Nanobody variants against the MPN domain of LCA_0852

The target is the MPN domain of the UPF0758 protein LCA_0852 from Latilactobacillus sakei subsp. sakei. Its site spans helices, strands and loops, mixing hydrophobic side chains with polar and charged ones.

Target sequence: VVASSQMVGQRMIESLAGETQEQLLAVYLDVKNQIIQIKQLYLGTLNSSVAHPREVFKWAVQYSAAKFILVHNHPSGQLAPSTQDINFTKRIVNCGQLMGITCLDHLIIGSSQYLSLREEGYL

Starting nanobody (VHH): QVQLQESGGGLVQPGGSLRLSCAASGFTFSRSGMSWVRQAPGEGREWVSGIGFKAGFTDYADSVKGRFTIARDNVKNTLYLLMDSLKSDDTAVYYCAKSSQPYPSYRIGEFDSWGQGTQVTVSS

Backbone model:
Amino acid sequence: VVASSQMVGQRMIESLAGETQEQLLAVYLDVKNQIIQIKQLYLGTLNSSVAHPREVFKWAVQYSAAKFILVHNHPSGQLAPSTQDINFTKRIVNCGQLMGITCLDHLIIGSSQYLSLREEGYL
Amino acid sequence: QVQLQESGGGLVQPGGSLRLSCAASGFTFSRSGMSWVRQAPGEGREWVSGIGFKAGFTDYADSVKGRFTIARDNVKNTLYLLMDSLKSDDTAVYYCAKSSQPYPSYRIGEFDSWGQGTQVTVSS
Repeated sequence: VVASSQMVGQRMIESLAGETQEQLLAVYLDVKNQIIQIKQLYLGTLNSSVAHPREVFKWAVQYSAAKFILVHNHPSGQLAPSTQDINFTKRIVNCGQLMGITCLDHLIIGSSQYLSLREEGYL
Repeated sequence: QVQLQESGGGLVQPGGSLRLSCAASGFTFSRSGMSWVRQAPGEGREWVSGIGFKAGFTDYADSVKGRFTIARDNVKNTLYLLMDSLKSDDTAVYYCAKSSQPYPSYRIGEFDSWGQGTQVTVSS
């Protein structure tokens, strides 16, 4: 049974290696931290006009998820989050607290490594 | 129209091996997550294994981990399940199931298409 940031991060490195576009994914989890669904929310550079909390929580509700982990890749391989990545994630975390559907972490996937925003103290 | 056709089932002795195939058509197989699901007599459906659109993304139920291998051939649009070290508890109808996402679905209600199933019977 998944679901640590490490398990998700390692699997996503394998899956997203070689992808040339940024993707935003959500890994939706039940109360036992088992994966319900991995949803591709959008393709393209993450920004507030297309990566809206509305879409994240629409699917969270539809899948009856208790929690989720956000994932996106940097095709360049660079792990450092942008200011937009951090602001988006904080907004999602705040919405999740209000909704009772916890955003556990946000993982940035490079070419051979991942970065956890929670582990690095951004959240 | 999505079509999934399983084959390769049969009768096998404990410890034996089988290879199941699922021929897929009517959708972009190379962009879809796929799973194998089984149903033993008198039981509910049990997720067995899943594979993402890339062959390196695989998952297995604890009951089959180390014994079963899921694989896909995106040229032939075919999903496979290699079953080794079969036990009587593996007796079931095995279904090929399609996810709506590039990653496998894990919850039975989240598959959008199913095959007809192929019977696997493990008995001495």

All structures and binding outcomes here are computed predictions, not measurements. Numbering is sequential along each chain and follows no antibody scheme. Residues belong to the binder unless marked as the target's. Each design edits the parent sequence, meaning the best so far, which stays in place unless beaten.

1. Would Phe57Glu with Glu110Leu outcompete the starting sequence? Result: No, it is predicted to lose. In CDR2, Phe57 rests on target Met12 and Ile38, while Glu110 in CDR3 meets target Tyr63. The variant has no reliable pose, but a charge probably suits that hydrophobic pair poorly.

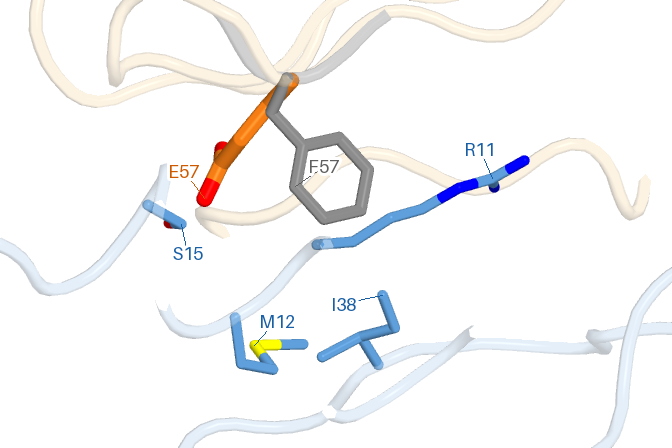
Phe57Glu is overlaid on the parent's pose near target Met12 and Ile38, with the old side chain gray, the new orange and the target blue. Dashes in these pictures mark polar contacts in a single prediction; some don't hold up in repeat predictions, and the text doesn't count them.

2. Do Phe57Tyr, Asp59Trp and Tyr103Ile raise, lower or preserve binding? Result: They sharply lower predicted binding. Asp59 forms a salt bridge with target Arg11. Tyr103 covers target Met12, Leu25 and Ile38 and hydrogen-bonds to target Ser15. Losing the charge or the ring could hurt, though the new contacts are uncertain.

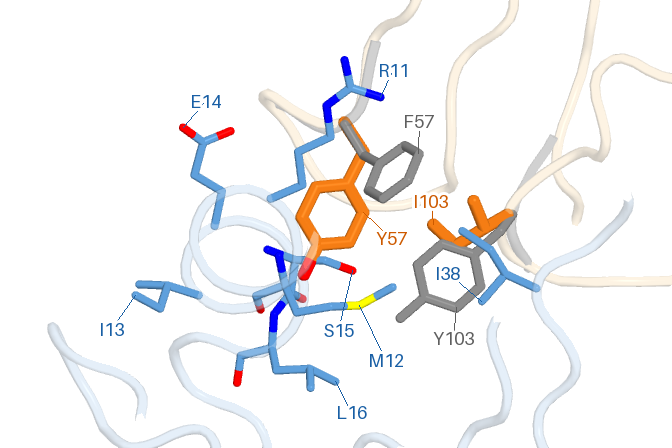
Tyr103Ile and Phe57Tyr are overlaid on the parent's pose near target Met12, Ser15 and Ile38.

3. What would you expect Tyr103Phe with Glu110Val to do to binding? Result: Probably weaken it, the model predicts. Phenylalanine lacks the hydroxyl for bonding to target Ser15, and valine may fall short of target Tyr63. No dependable pose confirms either explanation.

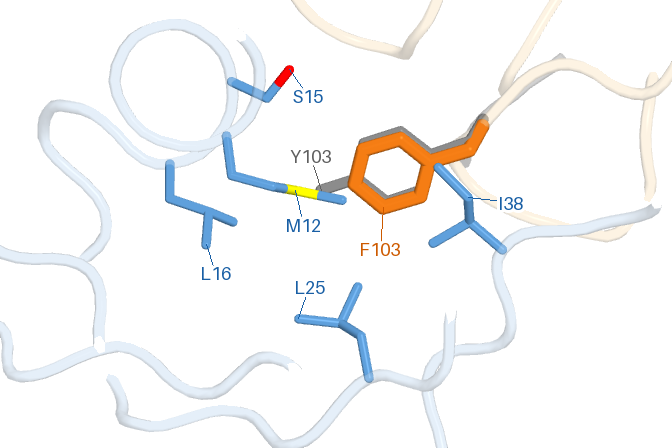
Tyr103Phe is shown with target Met12, Ser15 and Leu25.

4. Would Ser99Gln with Ser105Leu outcompete the parent sequence? Result: No, it is predicted to lose badly. Ser99 grazes target Gln37, and Ser105 hydrogen-bonds to it. The variant's placement is unclear, but larger residues may crowd this spot, and leucine's side chain cannot hydrogen-bond.

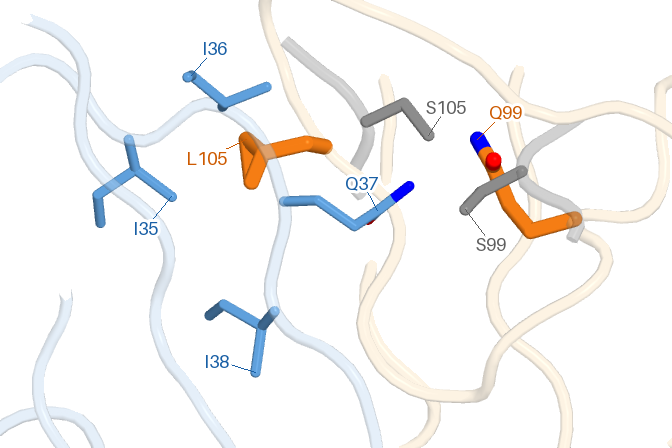
Ser105Leu and Ser99Gln are shown around target Gln37.

5. Do Lys54Arg and Tyr106Leu raise, lower or preserve binding? Result: They greatly lower modelled binding. Lys54 pairs with target Glu19 and bonds to the backbone of target Ser15 and Ala17, while Tyr106 leans on target Ile35. Arginine keeps the charge and leucine is hydrophobic, so shape may matter, although the new geometry is unresolved.

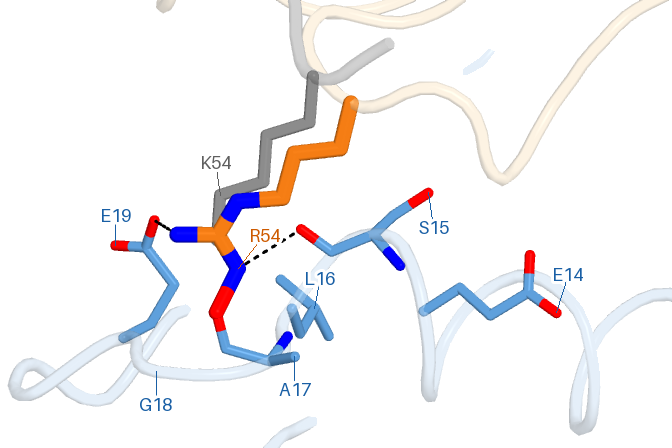
Lys54Arg is shown with target Ser15, Ala17 and Glu19.

6. How would you expect Pro104Leu with Ile108Ala to affect binding? Result: It is predicted to weaken it greatly. Pro104 only brushes target Gln37, Ile108 has no lasting target contact, and the variant cannot be placed confidently. The contacts do not explain this loss.

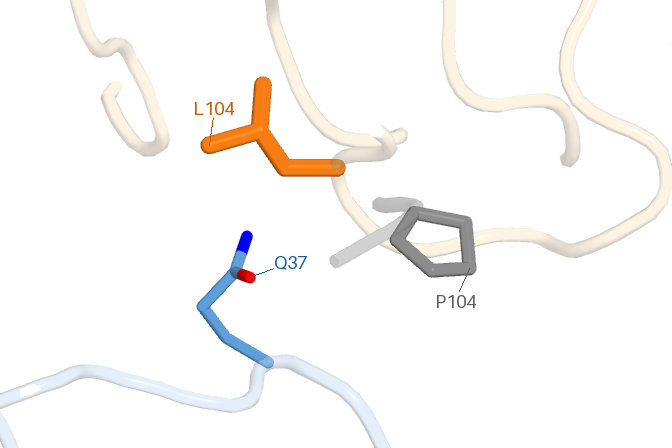
Pro104Leu is shown beside target Gln37.

7. Would Ser99Thr with Tyr106Trp beat the parent sequence? Result: No, it is expected to lose. Both residues grow, one beside target Gln37 and the other against target Ile35. Crowding is possible, but there is no trustworthy pose to check.

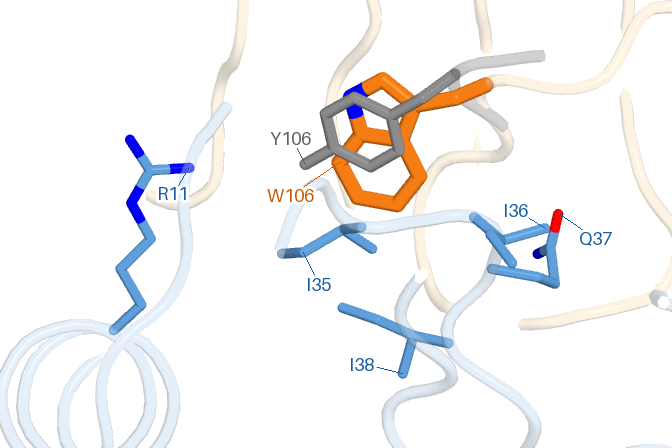
Tyr106Trp is shown with target Ile35, Gln37 and Ile38.

8. Do Phe57Trp and Glu110Gly raise, lower or preserve binding? Result: They greatly raise predicted binding, and both carry forward. Trp57 keeps target Met12 and Ile38 and adds target Arg11, while Gly110 gives up target Tyr63. Elsewhere, Phe53 gains packing against target Ser15, but the Lys54 salt bridge and Tyr103 hydrogen bond disappear. The broader ring may outweigh these losses, though neither edit is tested alone.

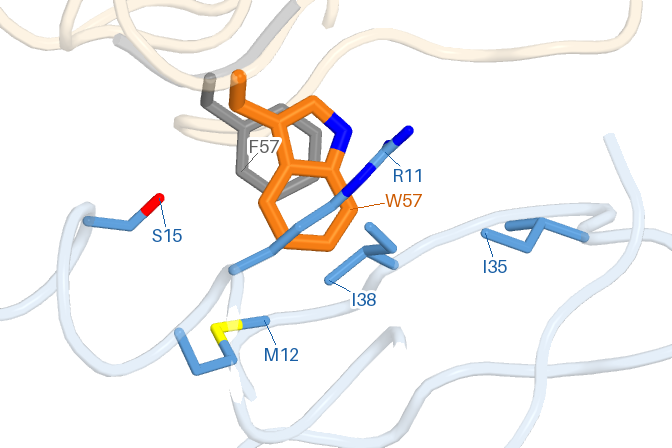
Phe57Trp is shown with target Arg11, Met12 and Ile38.

9. What should Gly52Asp with Gly110Glu do to binding? Result: The prediction is stronger binding, and both edits are kept. Asp52 hydrogen-bonds to target Ser15, where glycine had no steady contact. The restored Glu110 lies against target Gln37 and Tyr63, hydrogen-bonds to the latter and forms a salt bridge with target Lys39. These gains plausibly offset the lost bridge between Asp59 and target Arg11.

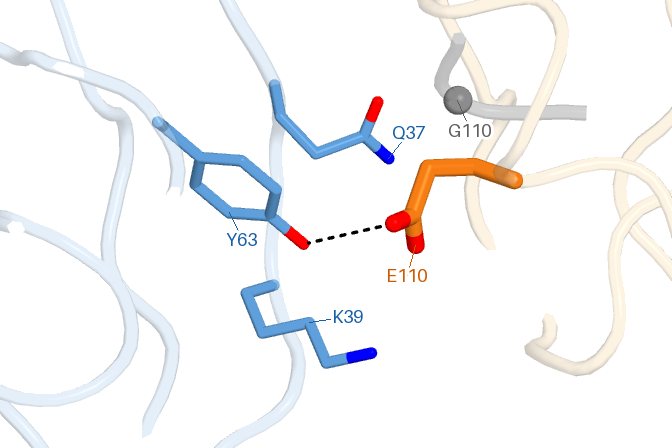
Gly110Glu is shown with target Gln37, Lys39 and Tyr63.

10. Would Arg31Lys with Pro104Tyr outcompete the parent sequence? Result: No, it is predicted to lose. Arg31 in CDR1 has a salt bridge to target Glu19 that lysine fails to keep, despite its charge. Tyr104 reaches target Arg11, but Thr58 loses its backbone bond to that residue, and Asp52 its bond to target Ser15. The new packing seems a poor trade.

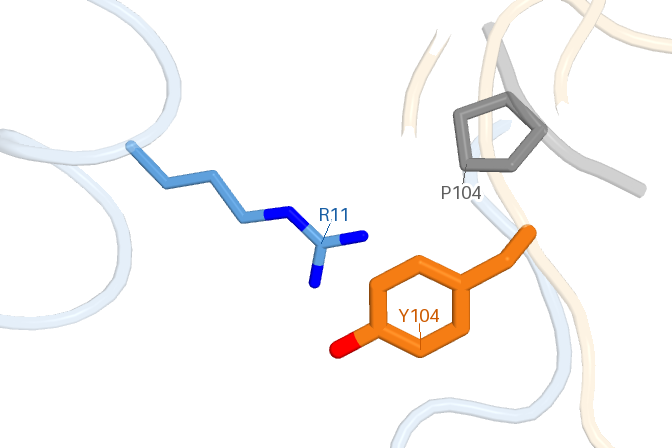
Pro104Tyr is shown beside target Arg11.

11. Do Arg31Lys and Asp52Thr raise, lower or preserve binding? Result: They lower computed binding steeply. Lys31 again misses target Glu19, and Thr52 bonds to target Glu14 instead of Ser15. Lys54 also lets go of target Ser15, suggesting that CDR2 shifts unfavorably.

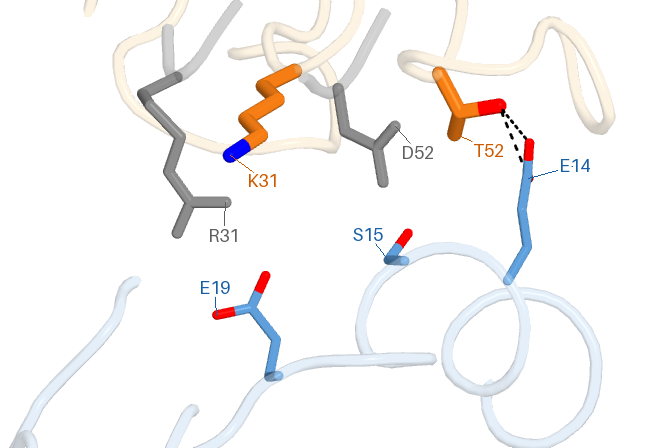
Asp52Thr and Arg31Lys are shown with target Glu14, Ser15 and Glu19.

12. What would you expect from Asp52Gly, Phe53Tyr and Lys54Arg? Result: Weaker binding is predicted. Gly52 drops the bond to target Ser15. Tyr53 adds hydrogen bonds to target Glu19 and the Ser15 backbone, while Arg54 holds target Ala17 and Glu19 but loses Ser15. Gln101, Tyr103 and Tyr106 each lose a hydrogen bond, so local gains may come at CDR3's expense.

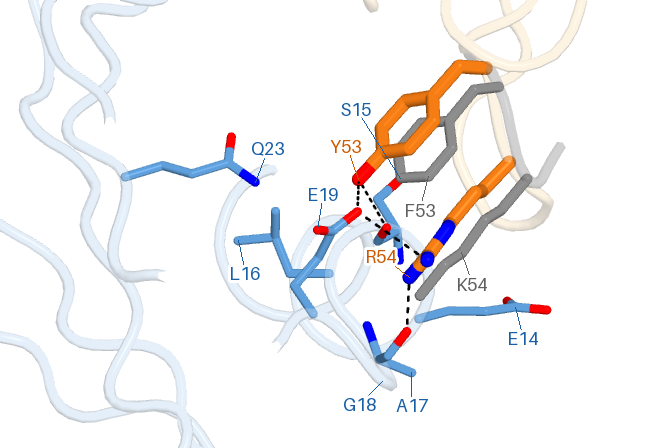
Lys54Arg and Phe53Tyr are shown with target Ser15, Ala17 and Glu19.

13. Would Asp59Tyr with Gln101Ile beat the parent sequence? Result: No, it is expected to lose heavily. Asp59 now only skims target Ile35, whereas Gln101 bonds to the backbone of target Ile38 and Gln40. Isoleucine's side chain cannot do this, a likely cost, though the variant's pose is uncertain.

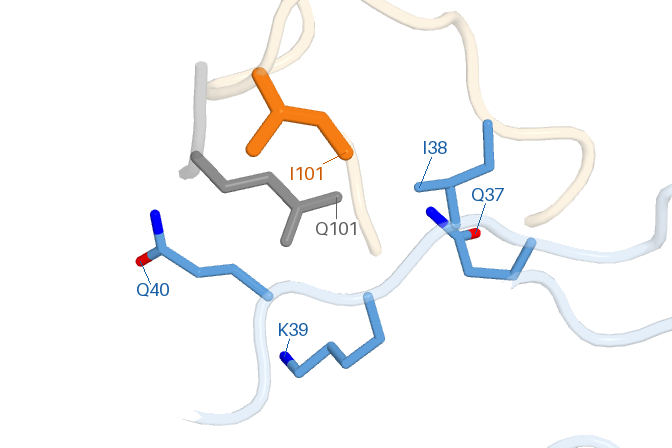
Gln101Ile is shown with target Ile38, Lys39 and Gln40.

14. Do Phe53Asn and Glu110Thr raise, lower or preserve binding? Result: They greatly lower predicted binding. Asn53 loses the ring's packing against target Glu19. Short, neutral Thr110 merely grazes target Gln37, leaving target Lys39 and Tyr63 behind. The Arg31 salt bridge also goes, so the cost probably spans the site.

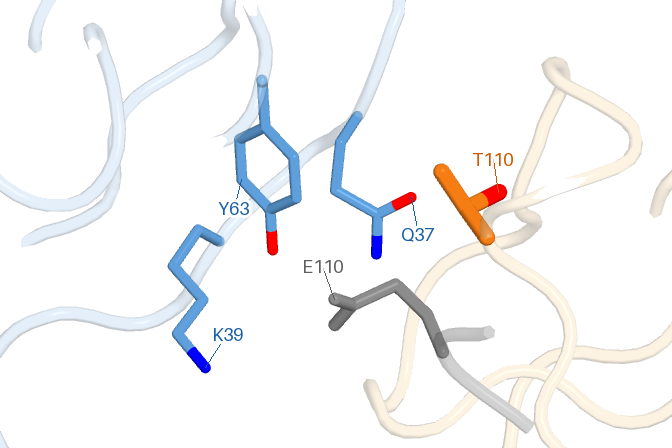
Glu110Thr is shown with target Gln37, Lys39 and Tyr63.

15. How should Asp52Gly with Arg107Pro affect binding? Result: Modelled binding is much weaker. Gly52 again forfeits target Ser15. Arg107 rests on target Tyr63 and bonds through its backbone to target Gln37. Proline keeps neither contact, perhaps because it is short and lacks a backbone NH.

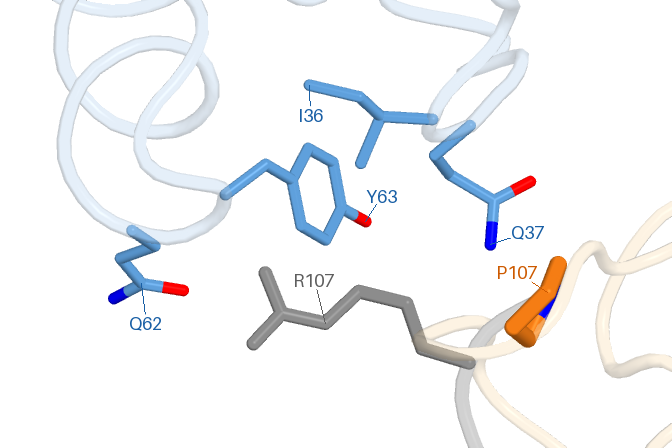
Arg107Pro is shown with target Gln37 and Tyr63.

16. Would Gln101Trp with Tyr106Gln outcompete the parent sequence? Result: No, it is predicted to fall far behind. The edits remove the amide that bonds to the target backbone and the ring that covers target Ile35 and Ile38. No reliable pose emerges, but exchanging polar and aromatic roles appears unfavorable.

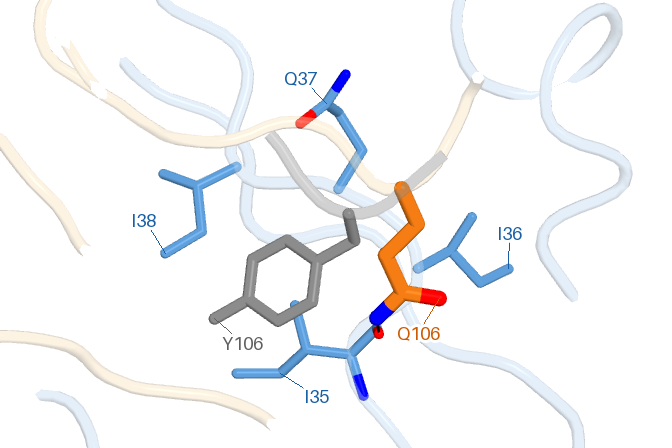
Tyr106Gln is shown with target Ile35, Gln37 and Ile38.

17. Do Trp57Phe, Tyr103Trp and Pro104Leu raise, lower or preserve binding? Result: They raise predicted binding, and all three carry forward. Trp103 retains tyrosine's hydrogen bond to target Gln23 and packing against target Leu25 and Ile38, adding target Met12, Ser15 and Leu16. Phe57 keeps all of tryptophan's partners except target Val8, and Leu104, like proline, makes only glancing contact. Fuller coverage by Trp103 is the likeliest benefit, although it is not isolated.

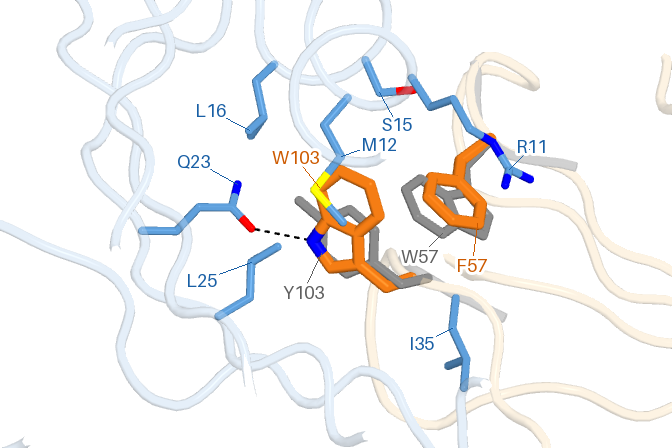
Tyr103Trp and Trp57Phe are shown with target Met12, Leu16, Gln23 and Leu25.

18. What would you expect Asp52Gly, Leu104Arg and Tyr106Arg to do? Result: They are predicted to weaken binding greatly. The side chain bonding to target Ser15 is removed, and a charge replaces the ring lying across target Ile35, Ile36 and Ile38. Target Arg11 might also repel the arginines, but their placement is uncertain.

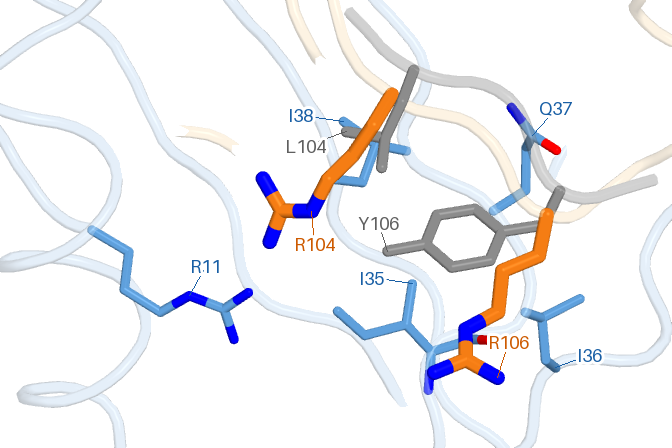
Tyr106Arg and Leu104Arg are overlaid on the parent's pose near target Arg11, Ile35 and Ile38.

Design 17 is the best overall and is predicted to bind far better than the start, from which it differs by Gly52Asp, Tyr103Trp and Pro104Leu.

Final sequence: QVQLQESGGGLVQPGGSLRLSCAASGFTFSRSGMSWVRQAPGEGREWVSGIDFKAGFTDYADSVKGRFTIARDNVKNTLYLLMDSLKSDDTAVYYCAKSSQPWLSYRIGEFDSWGQGTQVTVSS

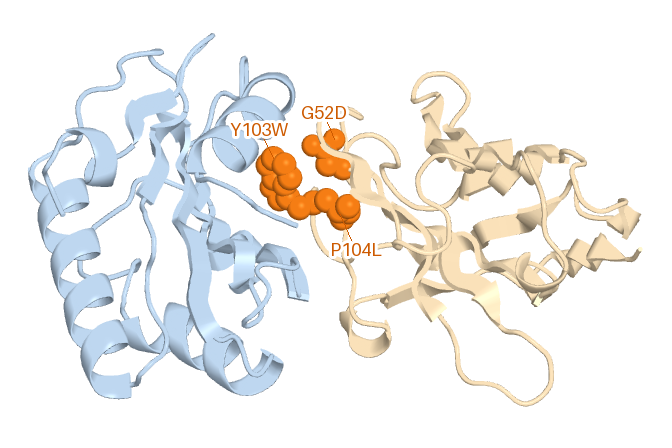
The final complex shows the target in pale blue and the binder in pale orange, with side chains changed from the start as orange spheres.

The predictions favor aromatic rings over the target's hydrophobic patch: Trp103 on target Met12, Leu16, Leu25 and Ile38, phenylalanine or tryptophan at binder position 57, and Tyr106 across the target's isoleucines. Around these, they favor Asp52 bonding to target Ser15, with Arg31, Phe53 and Lys54 gathered at target Glu19. In CDR3 they favor the Gln101 amide against the target backbone, small polar Ser105 at target Gln37, long Arg107 at target Tyr63, and acidic Glu110 at target Lys39.

They disfavor designs that put charges at binder positions 57 or 106, hydrophobic residues at 101 or 105, or proline at 107, and even lysine at 31 loses a salt bridge. Because every design combines edits, each single-position preference remains an inference.